# Antibody Fv design against a Bordetella carboxymuconolactone decarboxylase family protein

The target was a carboxymuconolactone decarboxylase family protein from an unclassified Bordetella, possibly a single domain of it.

Target sequence: MNRGNSQPVLEAMRSEFPFLADATEAYALGDVWGRTVLDDRTRQIAAVAAFAAMGETGMMSVHAGYALNIGVPAEELKEAIYLVTVTSGFPPAIAASQALSKVIAQHAVTPGGKQK

Starting Fv, numbered sequentially along each chain: VH: QVQLQQSDAELVKPGASVKISCKASGYDFTEYASHWAKQKPEQGLEWIGYISPALRETKYNEKFKGKATLTADKSSSTAYMQLNSLTSEDSAVYFCKRAGEPHWGQGTTLTVSS VL: DIQMTQSPASLSVSVGETVTITCRASENIGYNLAWYQQKQGKSPQLLVYAADDLADGVPSRFSGSGSGTQYSLKINSLQSEDFGSYYCQHTESQPWTFGGGTRLEIK

Backbone model:
């Protein structure tokens, strides 16, 4: 999805964990994210739901931003968070909802804006 | 550096059509939807819609369905907006804007005059 | 559609004064509200996002506040470069609508 562009989480780990950054780029971004059976909309919504369920709000936020950038409606991302209440319970869903609210606000009005 | 360069001002007659371009540079055009907005002189803004090259989708503000048609050319990294059946109410400055990052085109002034 | 009602439509004020511009949303939009400044002949420029977060490079004399349906933009100690038009925009759902604008003029 975000090929050739800086990914914030990846860049943060590159200097200290170069092998992990390289492996992430080659395998995850190259091999997995390059697959085409899922369209871009479905892939990003699935990623948002998966990271939300894990409590990984940082990575969830990155993928929510990618989704919003390509035009996935914020309403669809909210629906993914609602599913997390069933799959993982309210604590991770609440954390995800707070993080998603910030991404939505930043995306609609702040291209290149700052995260809180 | 991200830039959105819009086509030049247009002076057209009522009933005609016009196609405004917005050429993107400094980023991967396919990773961002392109939005369009209308602003009548010294008045407020109205969101027209967006086109997503990645999703192969367009979305329109209902007010502009039938008036505006959004297209994109991935190979030239250019978004287009066609406005049909022009009337004096269509006279405005039209902006393109990238989703996410706050980058606006410089605006294209459309004047519809008999 | 969510409607944004912005007031006042215009203000005539002097440098050094403090002004407040308000927006009301027809539905709860939480913190999904932005404020833009637009100089004549230019594209809009982001001032505030998420209702109360200042965009990069925006002077601290600008501040946003509000949640739910009521929002304000406050400009303390107005400077000569602050004259122009101001717009709120909600970002809750499509279509993203703007307020009618506030024209801020030098007295």
């Amino acid at each position: 999805m975000n090929r050739g562009n800086s990914q914030p989480v990846l860049e943060a780990m590159r200097s200290e964990f170069p092998f992990l950054a390289d492996a992430t780029e080659a395998y995850a971004l190259g091999d997995v994210w390059g697959r085409t059976v899922l369209d871009d909309r479905t892939r990003q919504i699935a990623a948002v739901a998966a990271f939300a369920a894990m409590g990984e709000t940082g990575m969830m936020s990155v993928h929510a931003g990618y989704a919003l950038n390509i035009g996935v409606p914020a309403e669809e991302l909210k629906e993914a968070i609602y599913l997390v209440t069933v799959t993982s319970g309210f604590p991770p869903a609440i954390a995800a909802s707070q993080a998603l609210s910030k991404v939505i606000a930043q995306h609609a009005v702040t291209p290149g804006g700052k995260q809180k | 550096q991200v830039q959105l360069q819009q086509s030049d001002a247009e002076l057209v007659k009522p009933g005609a059509s016009v196609k405004i371009s917005c050429k993107a540079s400094g980023y991967d055009f396919t990773e961002y939807a392109s939005h369009w907005a209308k602003q009548k002189p010294e008045q407020g803004l109205e969101w027209i819609g967006y086109i997503s090259p990645a999703l192969r989708e367009t979305k329109y503000n209902e007010k502009f369905k039938g008036k505006a048609t959004l297209t994109a050319d991935k190979s030239s990294s250019t978004a287009y907006m066609q406005l049909n059946s022009l009337t004096s109410e269509d006279s405005a400055v039209y902006f393109c804007k990238r989703a996410g990052e706050p980058h606006w085109g410089q605006g294209t002034t459309l004047t519809v005059s008999s | 559609d969510i409607q944004m009602t912005q007031s006042p439509a215009s203000l005539s004020v002097s440098v050094g004064e403090t002004v407040t511009i308000t927006c009301r949303a027809s539905e709860n939009i939480g913190y999904n509200l932005a404020w833009y400044q637009q100089k004549q002949g230019k594209s809009p420029q982001l001032l505030v996002y998420a209702a109360d977060d200042l965009a990069d490079g925006v002077p601290s004399r600008f501040s946003g506040s509000g949640s739910g349906t009521q929002y304000s933009l406050k400009i303390n100690s107005l400077q000569s470069e602050d004259f122009g038009s101001y717009y709120c925009q909600h970002t809750e759902s499509q279509p993203w609508t703007f307020g009618g604008g506030t024209r801020l003029e030098i007295k």

Nothing was measured: every structure and every effect on binding described here is a computed prediction.

## Variant 1

Heavy Y32F/A99R/G100A lowered predicted affinity relative to the starting design, which remained the incumbent. Heavy Y32 in CDR-H1 and A99 in CDR-H3 had both rested against target N69, while heavy G100 grazed target N69, Q106, H107 and T110. The variant could not be placed reliably, so its contacts were unknown. A long, charged arginine may have fitted poorly beside target N69, but no mutation was tested alone.

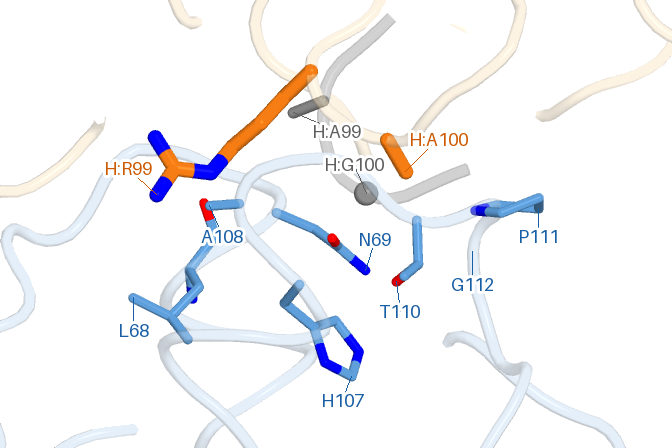
Heavy A99R and G100A near target L68, N69, H107 and A108, with old side chains gray, new ones orange and target residues blue. The close-ups each come from a single predicted structure, whose polar contacts are dashed; the description keeps to bonds found in a majority of the models.

## Variant 2

With heavy S52D/light Y49H, the modelled complex seemed far more loosely bound, and the incumbent stayed. Heavy S52 in CDR-H2 had hydrogen-bonded to the backbone of target I70, and light framework Y49 had lain against target Q106 and V109. No dependable pose emerged. Aspartate normally cannot donate a hydrogen bond as serine does, and histidine offers a smaller, more polar ring, so either change could have been costly.

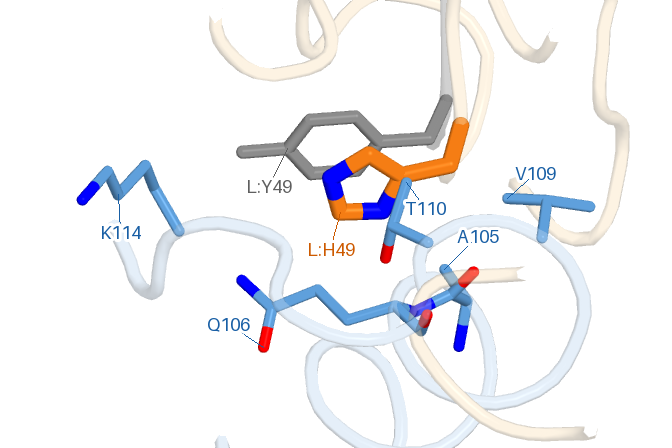
Light Y49H, laid onto the earlier design's pose, near target A105, Q106, V109 and T110.

## Variant 3

The predicted effect of heavy A33P/light D56S on affinity was detrimental, and both were dropped. Heavy A33 in CDR-H1 had shared a backbone hydrogen bond with target N69, whereas light D56 in CDR-L2 had no lasting contact. The variant's position on the target was uncertain. Proline was the likelier culprit, since it lacks an amide hydrogen and restricts the main chain.

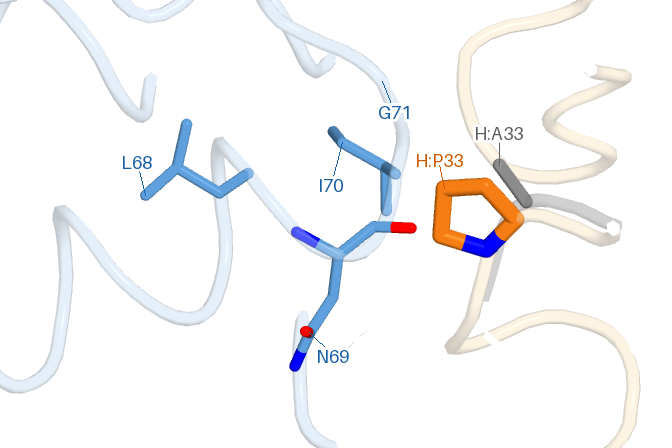
Heavy A33P, laid onto the earlier design's pose, near target L68, N69, I70 and G71.

## Variant 4

As for heavy L55I with light Y49F/S93R, the binder ended up with weaker predicted binding and was set aside. Heavy L55 in CDR-H2 had nestled against target D40, R41, I70 and G71. Light Y49F removed the hydroxyl from the ring beside target Q106 and V109, and light S93R added charge at a CDR-L3 position with no stable contact. Without a trustworthy pose, the loss could not be apportioned.

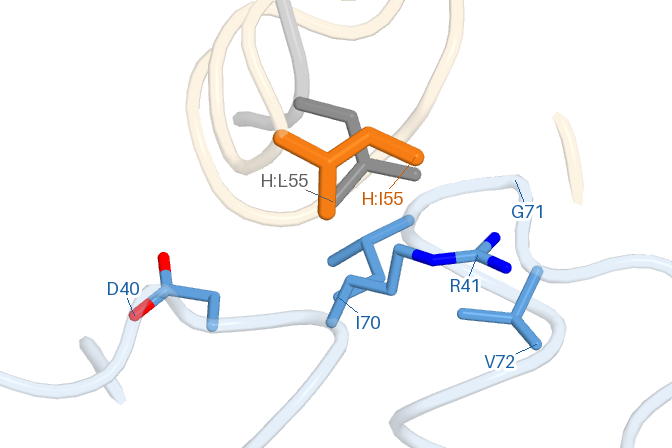
Heavy L55I near target D40, R41, I70, G71 and V72.

## Variant 5

The binder bearing heavy Y32F/A33S and light N32A was predicted to stick about as well as the incumbent, which was retained. Heavy F32 still lay against target N69, and heavy S33 kept the backbone bond to that residue while adding another hydrogen bond to its main chain. In CDR-L1, light N32 had brushed target S101, I104 and A105, but alanine reached only A105. The pose shifted, and heavy E101 met target T110. Tolerance of heavy Y32F here suggested that the CDR-H3 mutations had been the trouble in variant 1.

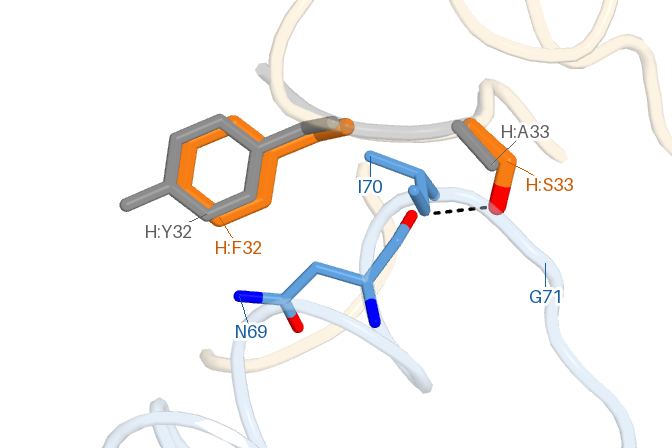
Heavy Y32F and A33S near target N69, I70 and G71.

## Variant 6

Introduced alone into the incumbent, heavy L55I produced a loss in predicted binding and was rejected. Leucine's fit against target D40, R41, I70 and G71 gave way to an unresolved pose. Isoleucine is just as large and similarly hydrophobic but branches closer to the backbone, so shape probably mattered here. This mutation could have accounted for the result of variant 4 by itself.

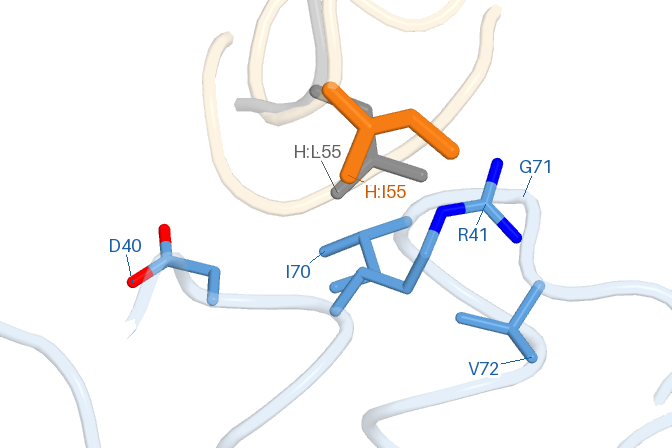
Heavy L55I beside target D40, R41, I70, G71 and V72.

## Variant 7

Heavy E31G/E101S with light A55L left predicted affinity flat, and the incumbent stood. Heavy E31 in CDR-H1 had touched target N2 and hydrogen-bonded to the backbone of target R3; glycine only skimmed target N69 and I70. At previously unengaged positions, heavy S101 in CDR-H3 lightly met target V109, T110 and P111, and light L55 in CDR-L2 grazed target T110. Heavy D28 also settled against target G4. The glutamate's hold on the target's N-terminus appeared dispensable, unless these small additions offset its loss.

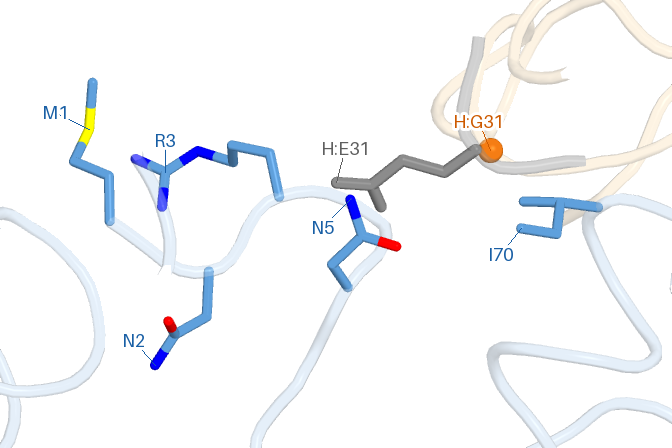
Heavy E31G near target N2, R3, N5 and I70.

## Variant 8

With heavy A99F/light E92W, the modelled complex seemed far more tightly bound, and this variant became the incumbent. Heavy A99 had reached only target N69, but phenylalanine spanned target L68, N69, H107 and A108, bridging two helical segments. In CDR-L3, light E92 had hardly met target K78, whereas tryptophan packed against it, plausibly using the lysine's hydrocarbon stem.

The pose shifted and new hydrogen bonds appeared: heavy K97 and G100 to the backbone of target A108, and light N32 to that of target A105. The rings probably filled underused space and seated the Fv more closely, though their shares of the gain were not separated.

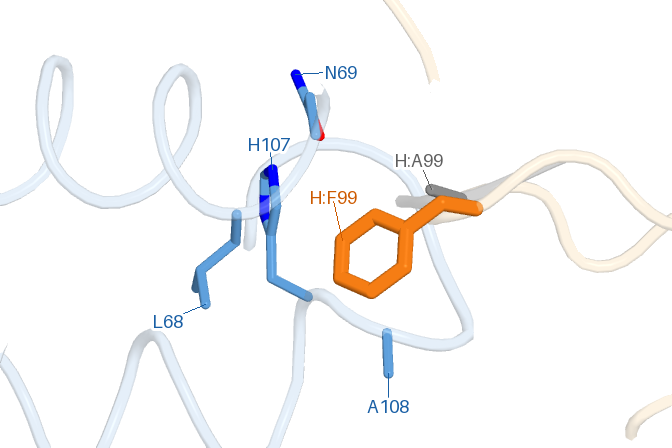
Heavy A99F near target L68, N69, H107 and A108.

## Variant 9

No effect on affinity was expected from heavy D28N, and it was not adopted. Neither aspartate nor asparagine held a persistent target contact at this CDR-H1 position, which was consistent with its charge mattering little.

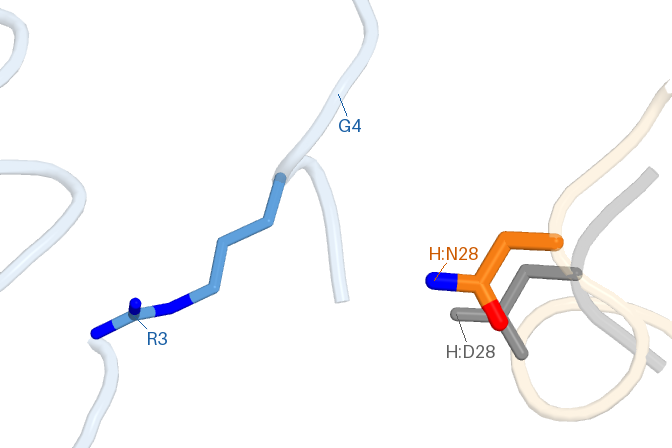
Heavy D28N near target R3 and G4.

## Variant 10

As for heavy D28N/Y32L with light A50M, the binder ended up binding far worse in the prediction, leaving the incumbent in place. Heavy Y32 had leaned on target N69, and light A50 in CDR-L2 on target A105. The new arrangement could not be established. Since heavy D28N was neutral alone, suspicion fell on losing the aromatic ring at heavy 32, crowding a helix with methionine at light 50, or both.

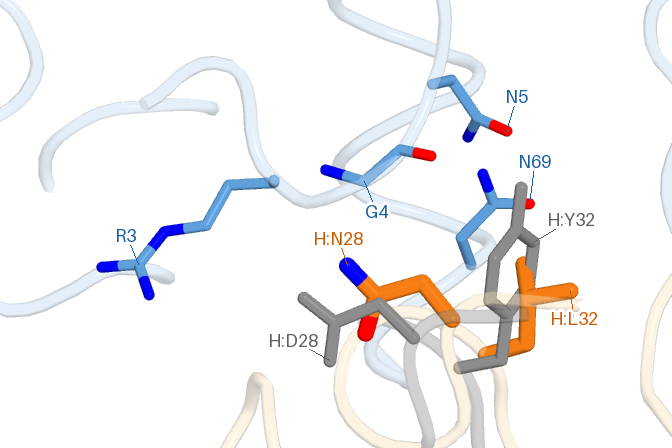
Heavy Y32L and D28N, laid onto the earlier design's pose, near target R3, G4, N5 and N69.

## Variant 11

The binder bearing heavy F99S was predicted to stick far worse than the incumbent, so phenylalanine stayed. Serine touched target N69 and hydrogen-bonded to its backbone, but gave up target L68, H107 and A108. The backbone bond from heavy G100 to target A108 disappeared, as did the packing of light Y49 on target T110 and light W96 on target A108. This single mutation isolated the importance of heavy F99: the ring apparently supported contacts in both chains, and a new hydrogen bond did not compensate.

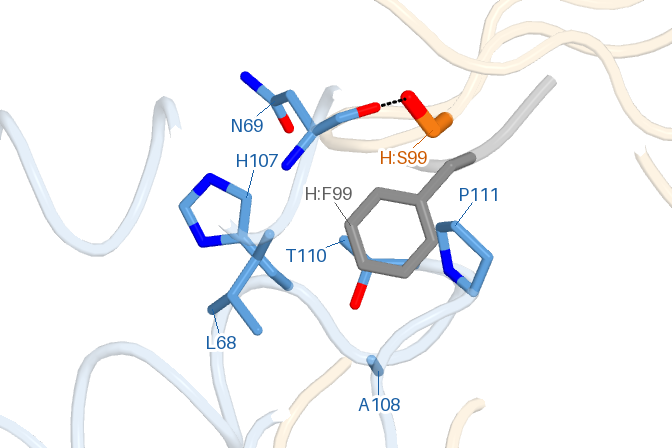
Heavy F99S near target L68, N69, H107 and A108.

## Variant 12

Introduced into the incumbent, heavy E57Q/P102L with light W96G produced a large loss in predicted binding, and none was kept. Heavy E57 in CDR-H2 had formed a salt bridge with target R41, heavy P102 in CDR-H3 had skimmed target V109, T110 and P111, and light W96 in CDR-L3 had covered target A108. No convincing pose was found. Removing the charge, the proline's rigidity or the large ring could each have contributed.

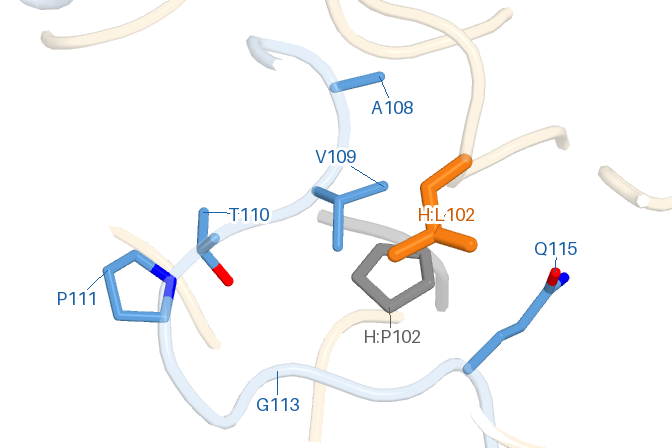
Heavy P102L near target A108, V109, T110 and P111.

## Variant 13

Heavy E31G/A54R/E101S left predicted affinity about level, and the incumbent was unchanged. In CDR-H2, heavy A54 had touched target I70; arginine kept that contact and added packing and a salt bridge with target D40. Heavy G31 lost the glutamate's hydrogen bond to the backbone of target G4, only brushing target N69 and I70. Heavy S101, like E101, grazed target A108, V109 and T110. Elsewhere, heavy L55 met target D40, and light Y49 and L54 engaged target K114. These additions brought no net benefit, perhaps because exposed polar contacts compete with water.

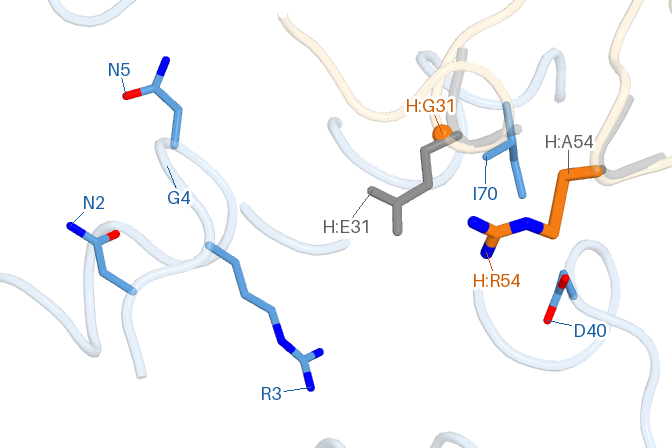
Heavy A54R and E31G near target R3, G4, D40 and I70.

## Variant 14

With heavy A33S/A54R/G100N, the modelled complex seemed more tightly bound, making this the new incumbent. Heavy S33 preserved the backbone bond with target N69, and heavy R54 again added a salt bridge with target D40 to its packing on target I70. Heavy G100 had offered only a backbone bond to target A108. Asparagine kept it, hydrogen-bonded to target H107 through both side chain and backbone, bonded to the backbone of target T110, and packed against target H107 and P111.

Heavy L55 gained contact with target D40 and heavy P102 with target T110, although heavy K59 came close to the like-charged target R41. An amide is well suited to the free backbone groups where a helix ends. That, and the other two mutations' appearance in neutral variants, made heavy G100N the likeliest contributor, though it was never isolated.

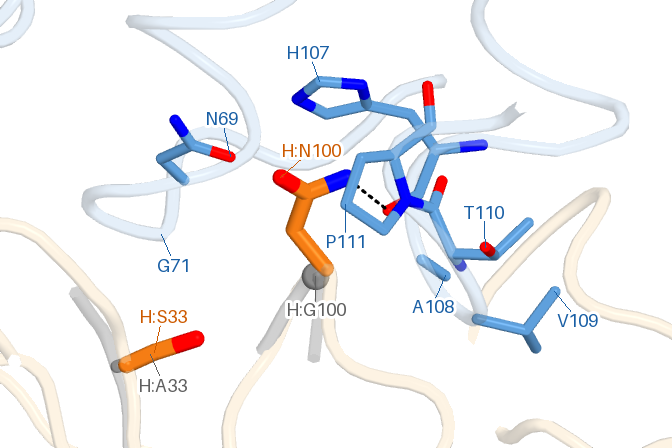
Heavy G100N and A33S near target N69, H107, A108, T110 and P111.

## Variant 15

The expected effect of light G30D/A34P on affinity was negligible, so neither CDR-L1 mutation was carried forward. Light D30 just reached target S101, where glycine had no regular contact, and light P34 pressed on target V109, which alanine had only grazed. Meanwhile, heavy P102 left target T110 and light W92 left target I104. The gains and losses may have cancelled.

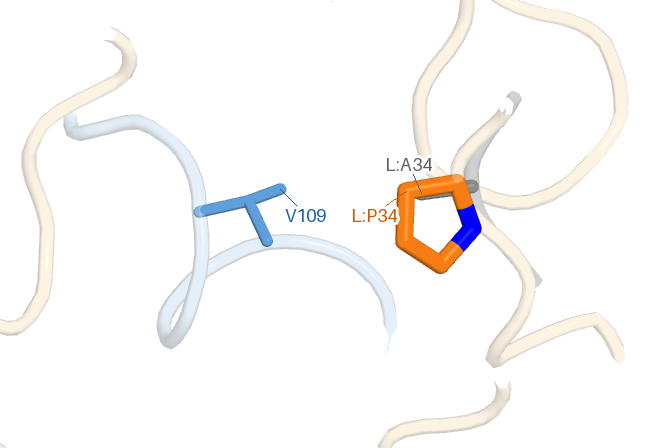
Light A34P near target V109.

## Variant 16

As for heavy S33A/L55Y, the binder ended up with far weaker predicted binding, and the incumbent held. Heavy A33 maintained the backbone bond with target N69. Tyrosine at heavy 55 packed on target D39, D40 and I70 and hydrogen-bonded to the backbones of target D40 and R41, but lost leucine's packing on target R41 and G71. Heavy R54 came away from target I70, and even relief of the repulsion between heavy K59 and target R41 did not rescue the variant. Because alanine had served at heavy 33 before, a poorly fitting tyrosine was the more plausible cause, in keeping with the shape sensitivity seen with isoleucine.

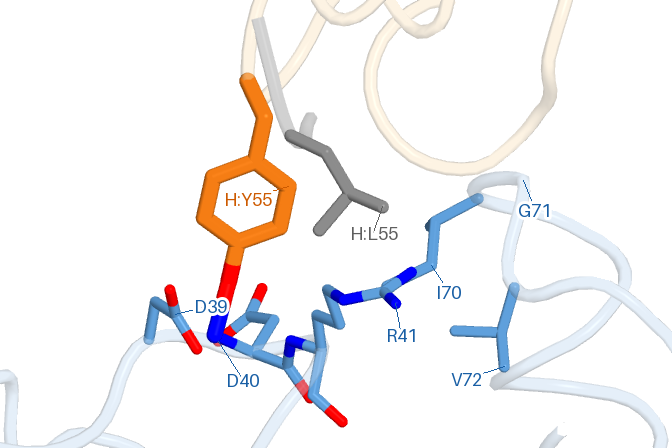
Heavy L55Y near target D39, D40, R41, I70 and G71.

## Variant 17

The binder bearing light N32A was predicted to stick better than the incumbent and replaced it. Alanine gave up asparagine's hydrogen bond to the backbone of target A105 but still packed on target I104 and A105. Light Y31 now lay against target K102, and light A34 against target V109. A small nonpolar side chain probably let CDR-L1 settle closer to this helix. The same mutation had brought no net gain in variant 5, but there it had different companions and preceded the pose shift of variant 8.

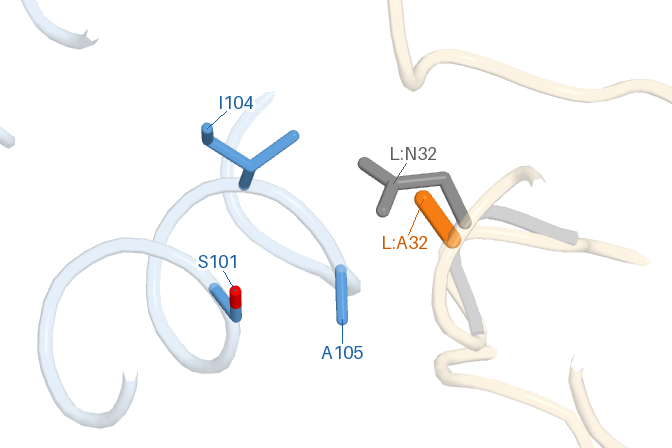
Light N32A near target S101, I104 and A105.

## Variant 18

Introduced into the incumbent, heavy E101S with light A55L/S93T produced no net change in predicted binding and was not retained. Heavy 101 remained in glancing contact with target A108 through P111, and light L55 newly brushed target T110. Light T93 kept serine's packing on target E75 and added a hydrogen bond to it. Against that, light L46 lost target T110 and light W92 lost its backbone bond to target K78, suggesting an even trade.

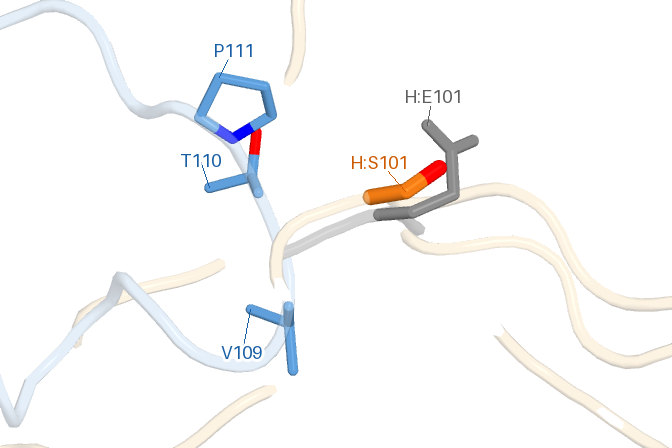
Heavy E101S near target V109, T110 and P111.

## The final design

Variant 17 was the best overall, with a confidently modelled interface and far better predicted binding than the start. It carried heavy A33S/A54R/A99F/G100N and light N32A/E92W.

Final Fv: VH: QVQLQQSDAELVKPGASVKISCKASGYDFTEYSSHWAKQKPEQGLEWIGYISPRLRETKYNEKFKGKATLTADKSSSTAYMQLNSLTSEDSAVYFCKRFNEPHWGQGTTLTVSS VL: DIQMTQSPASLSVSVGETVTITCRASENIGYALAWYQQKQGKSPQLLVYAADDLADGVPSRFSGSGSGTQYSLKINSLQSEDFGSYYCQHTWSQPWTFGGGTRLEIK

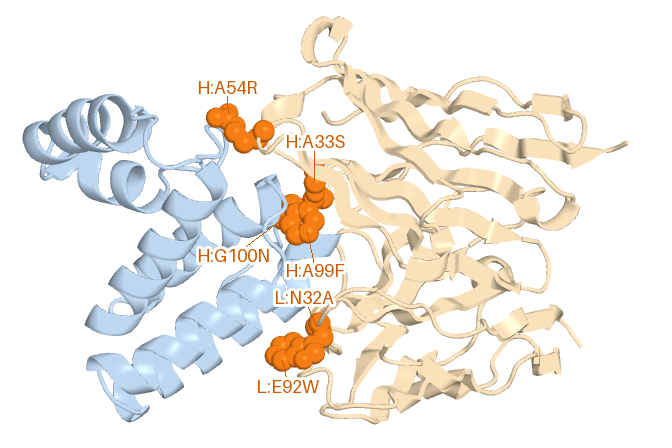
The whole final complex, with the target pale blue, the binder pale orange and side chains that differ from the start as orange spheres.

## What this target wants from a binder

Above all, the predictions favored an aromatic ring at heavy 99, bridging target L68 and N69 to H107 and A108. The best design paired it with an amide at heavy 100, hydrogen-bonding where that second helix ended.

Around target N69 to G71, they favored an aromatic at heavy 32, alanine or serine at heavy 33, and leucine at heavy 55, with heavy Y50 and S52 bonding to the target backbone. Heavy R54 and E57 complemented target D40 and R41, although neither salt bridge was shown to help alone.

On the light chain, the favored arrangement put small side chains at 32 and 50 against target A105, with aromatics around them: W92 on target K78 and I104, W96 on target A108, and Y49 on target Q106 and T110. Only the alanine at light 32 was tested by itself.

The predictions argued most directly against serine at heavy 99 and isoleucine at heavy 55. Evidence from combined mutations also discouraged tyrosine at heavy 55, proline at heavy 33, arginine at heavy 99 and stripping the ring from heavy 32 or light 96. Changes at heavy 28, 31 and 101 and light 55 offered little. Throughout, a close fit tended to count for more in predicted binding than an extra hydrogen bond.